The target was prophage pi1 protein 38, from Lactobacillaceae.

Target sequence: MALITPQELRDELNIDDDNNELATLTSLISGATAMIKASIQMKITDDEILAVDAELYNRLIKTLATSMYYDRELSNGYSTGVRIMLTNLRSEIVGATDE

Starting antibody Fv, with heavy (H:) and light (L:) chains numbered sequentially and target residues left unprefixed: VH: EVQLVESGGGLVQPGGSLRLSCAASGFTSKPRLMNWVRQAPGKGLEWVGQIRMGVDIVTTHYAESVKGRFTISRDDSKNSLYLQMNSLKTEDTAVYYCARNPAGEPGGFAYWGQGTTVTVSS VL: DIVMTQTPLSLSVTPGQPASISCKSSQSLVQFIGNNFLNWVLQKPGQSPQRLIYEASNRASGVPDRFSGSGSGTDFTLKISRVEAEDVGVYYCMQDADDYTFGQGTKLEIK

Here is the predicted structure of the unmutated complex.
Amino acid sequence: MALITPQELRDELNIDDDNNELATLTSLISGATAMIKASIQMKITDDEILAVDAELYNRLIKTLATSMYYDRELSNGYSTGVRIMLTNLRSEIVGATDE
Amino acid sequence: EVQLVESGGGLVQPGGSLRLSCAASGFTSKPRLMNWVRQAPGKGLEWVGQIRMGVDIVTTHYAESVKGRFTISRDDSKNSLYLQMNSLKTEDTAVYYCARNPAGEPGGFAYWGQGTTVTVSS
Amino acid sequence: DIVMTQTPLSLSVTPGQPASISCKSSQSLVQFIGNNFLNWVLQKPGQSPQRLIYEASNRASGVPDRFSGSGSGTDFTLKISRVEAEDVGVYYCMQDADDYTFGQGTKLEIK
């Protein structure tokens, strides 16, 4: 599956599409992917992660970008769900998986 | 039980080529990452490169010292990892190890083979 | 590339005494959820390397509890509370944040 688009995130959050909202969401998705990739390995690509678990990756991106949309500084840190999803994704990518 | 066995080492002249193999057995999972690490005589450990496997994507990454000369490949039908070494230099003389992790264990290299020795000498 | 620097490079220890090895990285190894991309590896004489510690402080399976890892960010320490003869070998730190880089190694000897 492909990465979540700014349009898909906008529609899910019921955000108006005027002004610079798509540009904001694009930036937040880019920031979320950068944070996730840095938490796995710095040189890993979106395509490599999507090839392992696209559903989990997109759920992580959506959760982080949504958190940053409402709290740009992430002043309350990261949820337990984010920590669990990221740990699982890293284990899938750098470990092994059942056939 | 679980085992990684390297083979294919030997004596080769500078400029020559050599192909190393790493055979895996006893594992119940397929690794996403397989790595080659080497150790020159009397020296420390040096990562050589890795191969990463997704569903439809295979990517490789190499240390700068071997980039362009070494190629990592994999044959899942034989549970084998390969290191093709071309344009060999005397500084490539080392014991070569393959390494991997089991399912659900990130961090470091949990399994190492016994190593195979490559000597590059005139 | 992330450079890993170990000190000391050689350490002679009387059996039963503690040992401590320092590892510094040129860049922070902490990820945003608090884990660190820092591992410790032991190579006993004549043997393949073996994992001791992963994520800075987690002991690998089968590693005695006299080994402990600590630190965060750029500064990390491996401690052995009471050195035994079987602990002889070379200890490496290794980062796995950006490819893989090993420290130079610390040779532990019994005096």

All structures and effects on binding described here were computed, not measured.

Round 1 made the swap H:R32L in CDR-H1, which was predicted to diminish binding. The arginine had rested against V52, I93 and T97 and shared a backbone hydrogen bond with G95. The leucine variant could not be placed reliably on the target, so its contacts offered no explanation. The starting design remained the reference, meaning the best design so far.

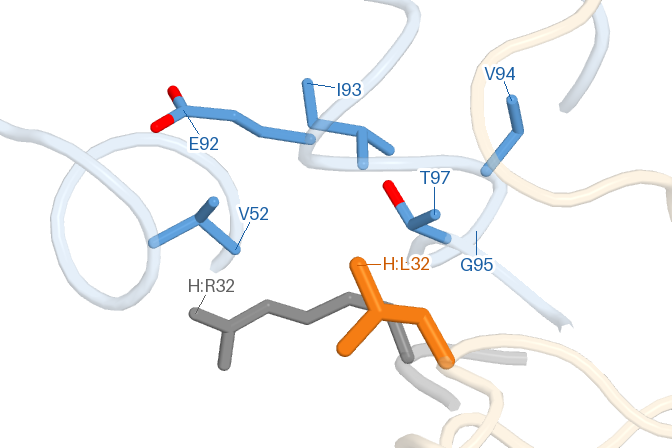
H:R32L near V52, I93, G95 and T97, with the old side chain gray, the new one orange and target residues blue. Here and below, any dashes link polar atoms that lie close in one sampled model; the text goes by what most predictions agree on, which may be fewer bonds.

In round 2, L:I33W in CDR-L1 was expected to hurt. Isoleucine had lain against the helical residues R83 and L86, with a backbone hydrogen bond to R83. Tryptophan may have been too bulky there, although the modelled complex was too uncertain to confirm this. The swap was dropped.

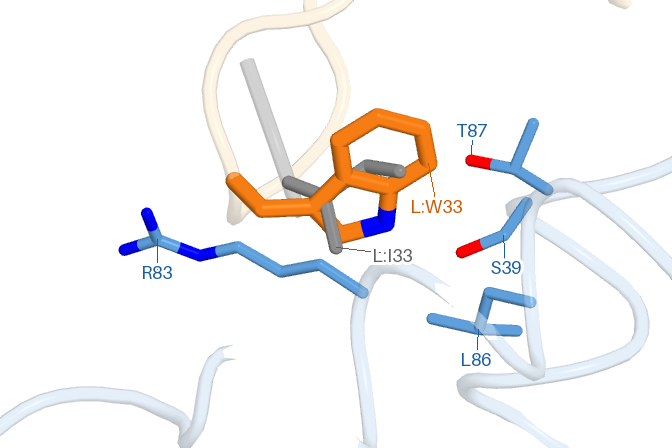
L:I33W beside R83, L86 and T87.

Round 3 introduced L:Q31D in CDR-L1, making the design far more likely to bind, by the model. Glutamine had merely touched S39, whereas aspartate also hydrogen-bonded to it. Next door, L:F32 traded contact with S39 for the hydrophobic L64 and V82. The short carboxylate probably anchored the loop at the serine and helped seat the neighboring ring. This variant became the reference.

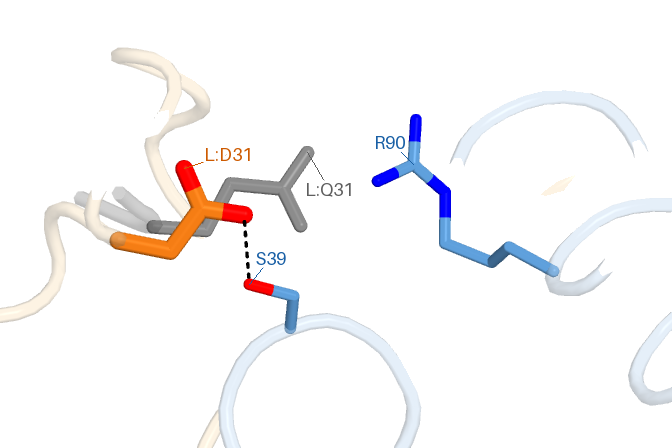
L:Q31D with target residues S39 and R90.

Round 4 combined H:R32S + L:I33E and was predicted to diminish binding sharply. In the reference, H:R32 touched V52, I93 and T97 and hydrogen-bonded to the E92 backbone; serine reached only A96. Glutamate at L:33 kept contact with Y78 but lost R83, L86 and the backbone hydrogen bonds, and the antibody shifted on the target. Either swap could have contributed, and neither was kept.

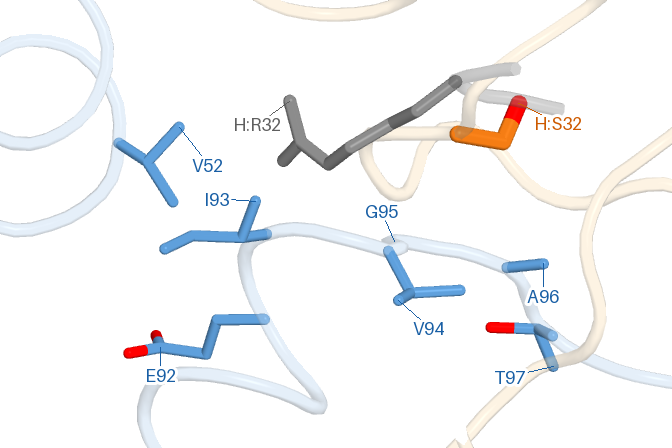
H:R32S among V52, E92, I93, A96 and T97.

With H:G104A in CDR-H3, round 5 left predicted binding about the same. Glycine had only grazed S91, G95 and A96, and alanine found no lasting partner. The added methyl group apparently had little to offer, so the reference kept glycine.

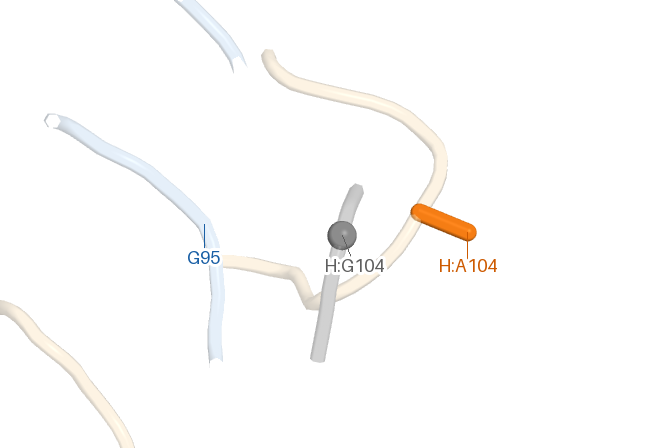
H:G104A next to G95.

L:I33P, in round 6, was expected to hurt badly. Proline preserved the contacts with R83 and L86 but lost both the packing and the backbone hydrogen bond with Y78. Farther away, H:K30 let go of T97 and E99. Proline lacks an amide hydrogen and restricts the backbone, so it may have distorted the loop despite being nonpolar. Isoleucine stayed.

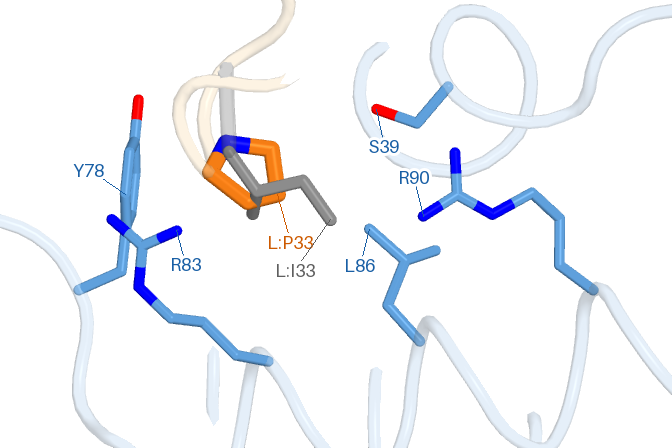
L:I33P with Y78, R83 and L86.

Round 7 paired H:R32Y + H:R52Q, and the model rated the result much less likely to bind. Tyrosine only skimmed V94 and G95 in place of the arginine's broad contacts. In CDR-H2, H:R52 had hydrogen-bonded to Q41, touched I44 and formed a salt bridge with E48; glutamine instead bonded to the I93 backbone. Removing two long, positive side chains from an acidic region was plausibly costly, though their shares could not be separated. The reference stood.

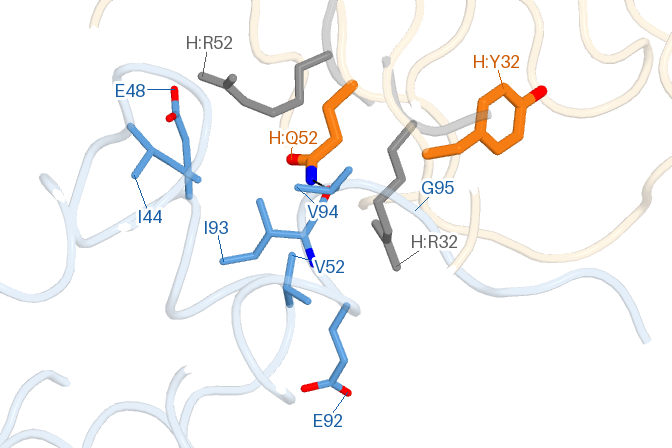
H:R32Y + H:R52Q amid I44, E48, V52, E92 and I93.

In round 8, L:F32Y was predicted to diminish binding. Phenylalanine had nestled among M35, L64, V82 and L86. Tyrosine kept M35 but exchanged the others for A38 and Y78. Burying a hydroxyl without a partner is unfavorable, which may explain why the ring left most of this hydrophobic patch. Phenylalanine was retained.

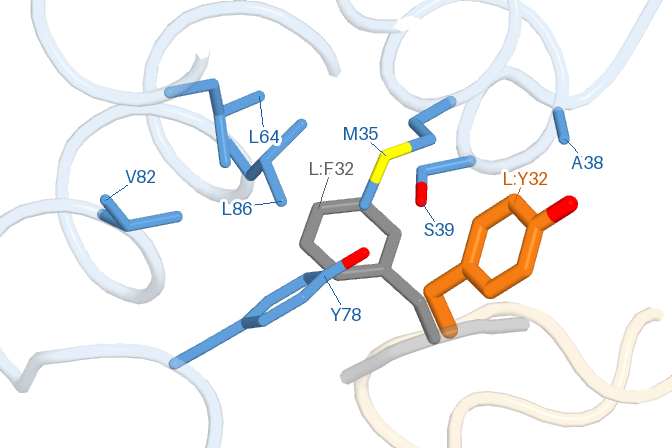
L:F32Y surrounded by M35, A38, L64, Y78, V82 and L86.

Round 9 tested H:R32S alone, a swap expected to hurt. Serine gave up the arginine's contacts and scarcely reached V94, the antibody moved, and H:R52 lost its salt bridge with E48. Since leucine had also fared poorly, arginine's combination of reach and polar tip seemed to matter. The penalty was smaller than in round 4, suggesting that L:I33E had added a cost of its own. The reference was unchanged.

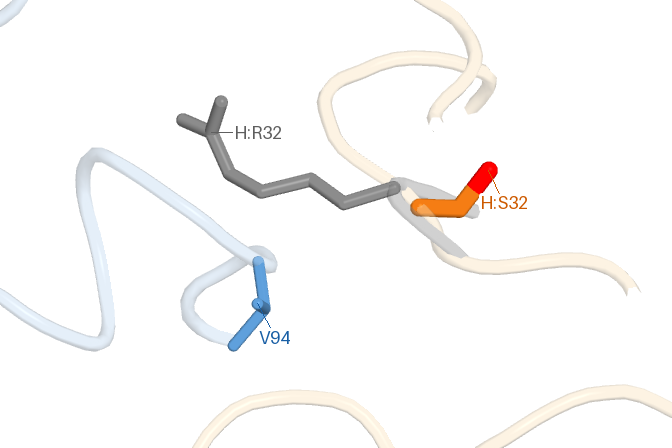
H:R32S near V94, with the old binder laid onto the new pose.

After L:D31G in round 10, the design was far less likely to bind, by the model. Glycine lost the hydrogen bond to S39 and only brushed that residue and A38, while L:F32 slipped off V82. This supported the inference that aspartate positioned the loop, which glycine's flexibility may have loosened further. Aspartate stayed.

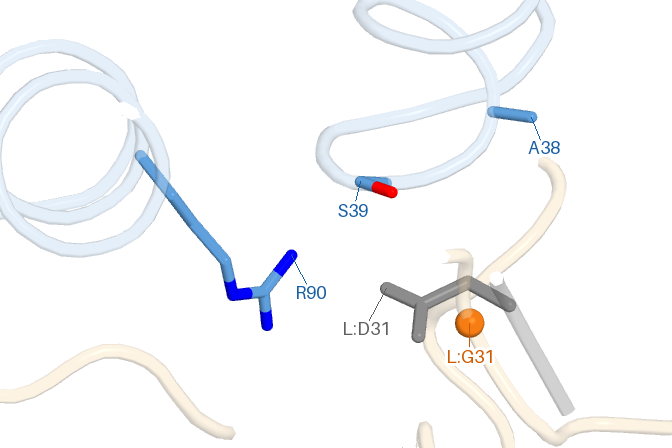
L:D31G beside A38, S39 and R90.

Round 11 brought H:L33F + H:G54I, together predicted to boost binding. In CDR-H1, phenylalanine kept leucine's contact with V94 and also reached Q41. In CDR-H2, isoleucine leaned on E48, where glycine had made no stable contact. Framework residue H:W47 also met M42, although H:K30 parted from T97 and E99. The larger side chains probably filled space at the interface, but neither could be credited alone. Both entered the reference.

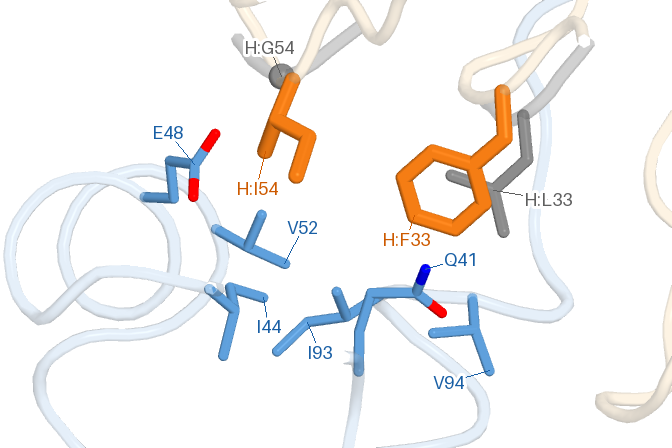
H:L33F + H:G54I with Q41, E48 and V94.

In round 12, H:P102K in CDR-H3 was expected to help. Neither side chain engaged the target closely: proline had grazed V94 and G95, and lysine grazed G95 and T97. However, neighboring H:N101 gained a hydrogen bond to the A96 backbone, while H:R52 gained packing against Q41 and lost its E48 salt bridge. Removing proline may have freed the loop, or the positive charge may have suited the target's acidic tail; the contacts did not settle the matter. The swap was carried forward.

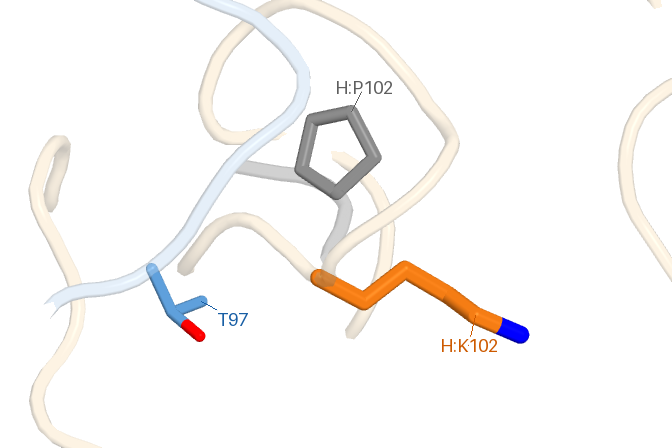
H:P102K near T97, with the old binder superimposed on the new pose.

Round 13, H:F33L + H:M53K, made no appreciable difference to predicted binding. Leucine held V94 but lost Q41, and lysine, like methionine, hardly reached D98. Meanwhile H:Q50 hydrogen-bonded to Q41 and H:R52 regained its salt bridge with E48, perhaps in compensation. The ring at H:33 thus looked dispensable, at least alongside H:K53. The reference stayed as it was.

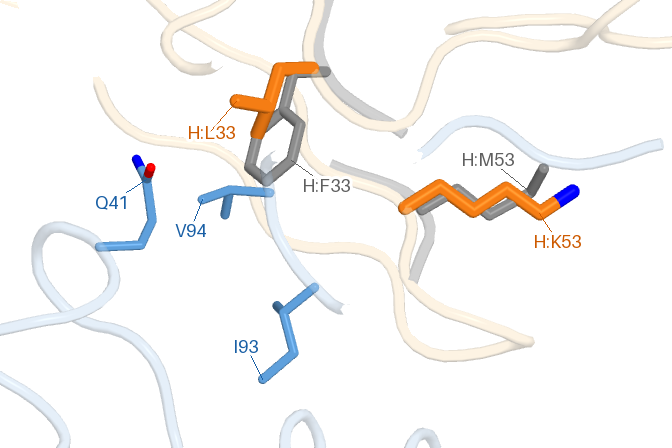
H:F33L + H:M53K with Q41, I93 and V94.

L:D96T, in CDR-L3, was expected neither to help nor to hurt in round 14. The aspartate had paired with R90 in the starting design but had no persistent partner in the reference, and threonine only brushed M42. There was apparently little to lose or gain, and the swap was not adopted.

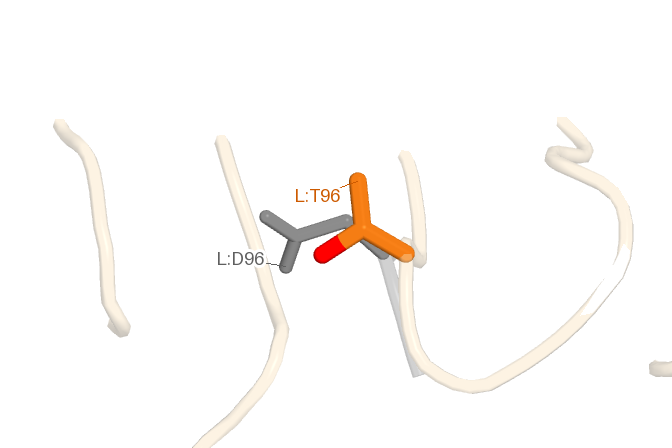
L:D96T, with no target residue close enough to be drawn.

Round 15 joined H:E105R + L:D99S, which were predicted to diminish binding greatly. At H:105 in CDR-H3, both glutamate and arginine made only glancing contact. In CDR-L3, serine gave up the aspartate's salt bridge with K43, and CDR-H1 also lost contacts with A96, T97 and D98. The broken charge pair was a plausible cause, but an indirect effect of the charge reversal at H:105 could not be excluded. Both swaps were discarded.

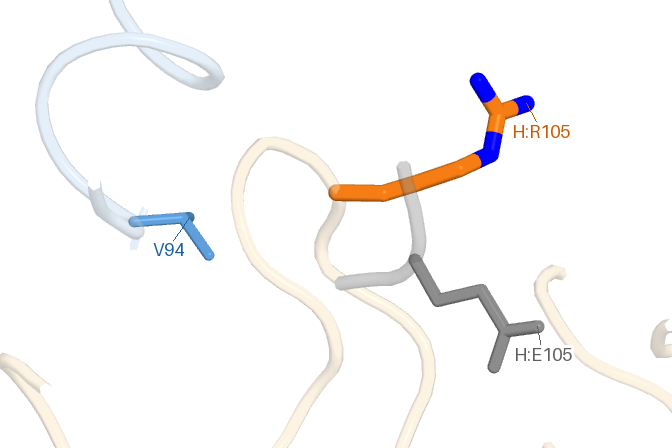
H:E105R near V94, with the old binder overlaid on the new pose.

The best design overall was the reference from round 12, carrying L:Q31D + H:L33F + H:G54I + H:P102K. By the model, it was far more likely to bind than the start, and its interface was predicted with confidence.

Final sequence: VH: EVQLVESGGGLVQPGGSLRLSCAASGFTSKPRFMNWVRQAPGKGLEWVGQIRMIVDIVTTHYAESVKGRFTISRDDSKNSLYLQMNSLKTEDTAVYYCARNKAGEPGGFAYWGQGTTVTVSS VL: DIVMTQTPLSLSVTPGQPASISCKSSQSLVDFIGNNFLNWVLQKPGQSPQRLIYEASNRASGVPDRFSGSGSGTDFTLKISRVEAEDVGVYYCMQDADDYTFGQGTKLEIK

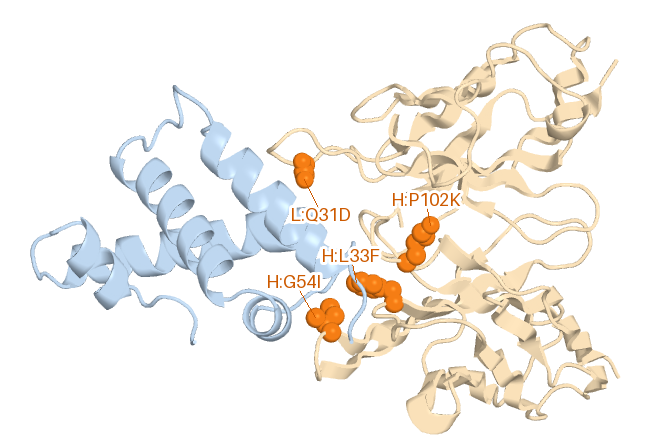
The whole final complex, with the target pale blue, the binder pale orange and side chains that differ from the start as orange spheres.

Against this target, the predictions favored a CDR-L1 with a short hydrogen-bond acceptor followed by two hydrophobic residues. L:D31 bonded to S39 and, in the final complex, formed a salt bridge with R90. L:F32 placed a nonpolar ring among M35, L64, Y78, V82 and L86, and L:I33 set a medium-sized aliphatic group against R83 and L86. On the heavy chain, they favored arginine at H:32, which ended up bonding to the E92 and I93 backbones and pairing with D98, and lysine over proline at H:102. Paired swaps gave less direct support to arginine at H:52 near Q41, an acid at L:99 facing K43, and added hydrophobic bulk across H:33 and H:54.

The predictions argued against leucine or serine at H:32, glycine or glutamine at L:31, a hydroxyl on the L:32 ring, and tryptophan, proline or probably glutamate at L:33. Small changes at the loosely engaged H:104 and L:96 offered no predicted gain.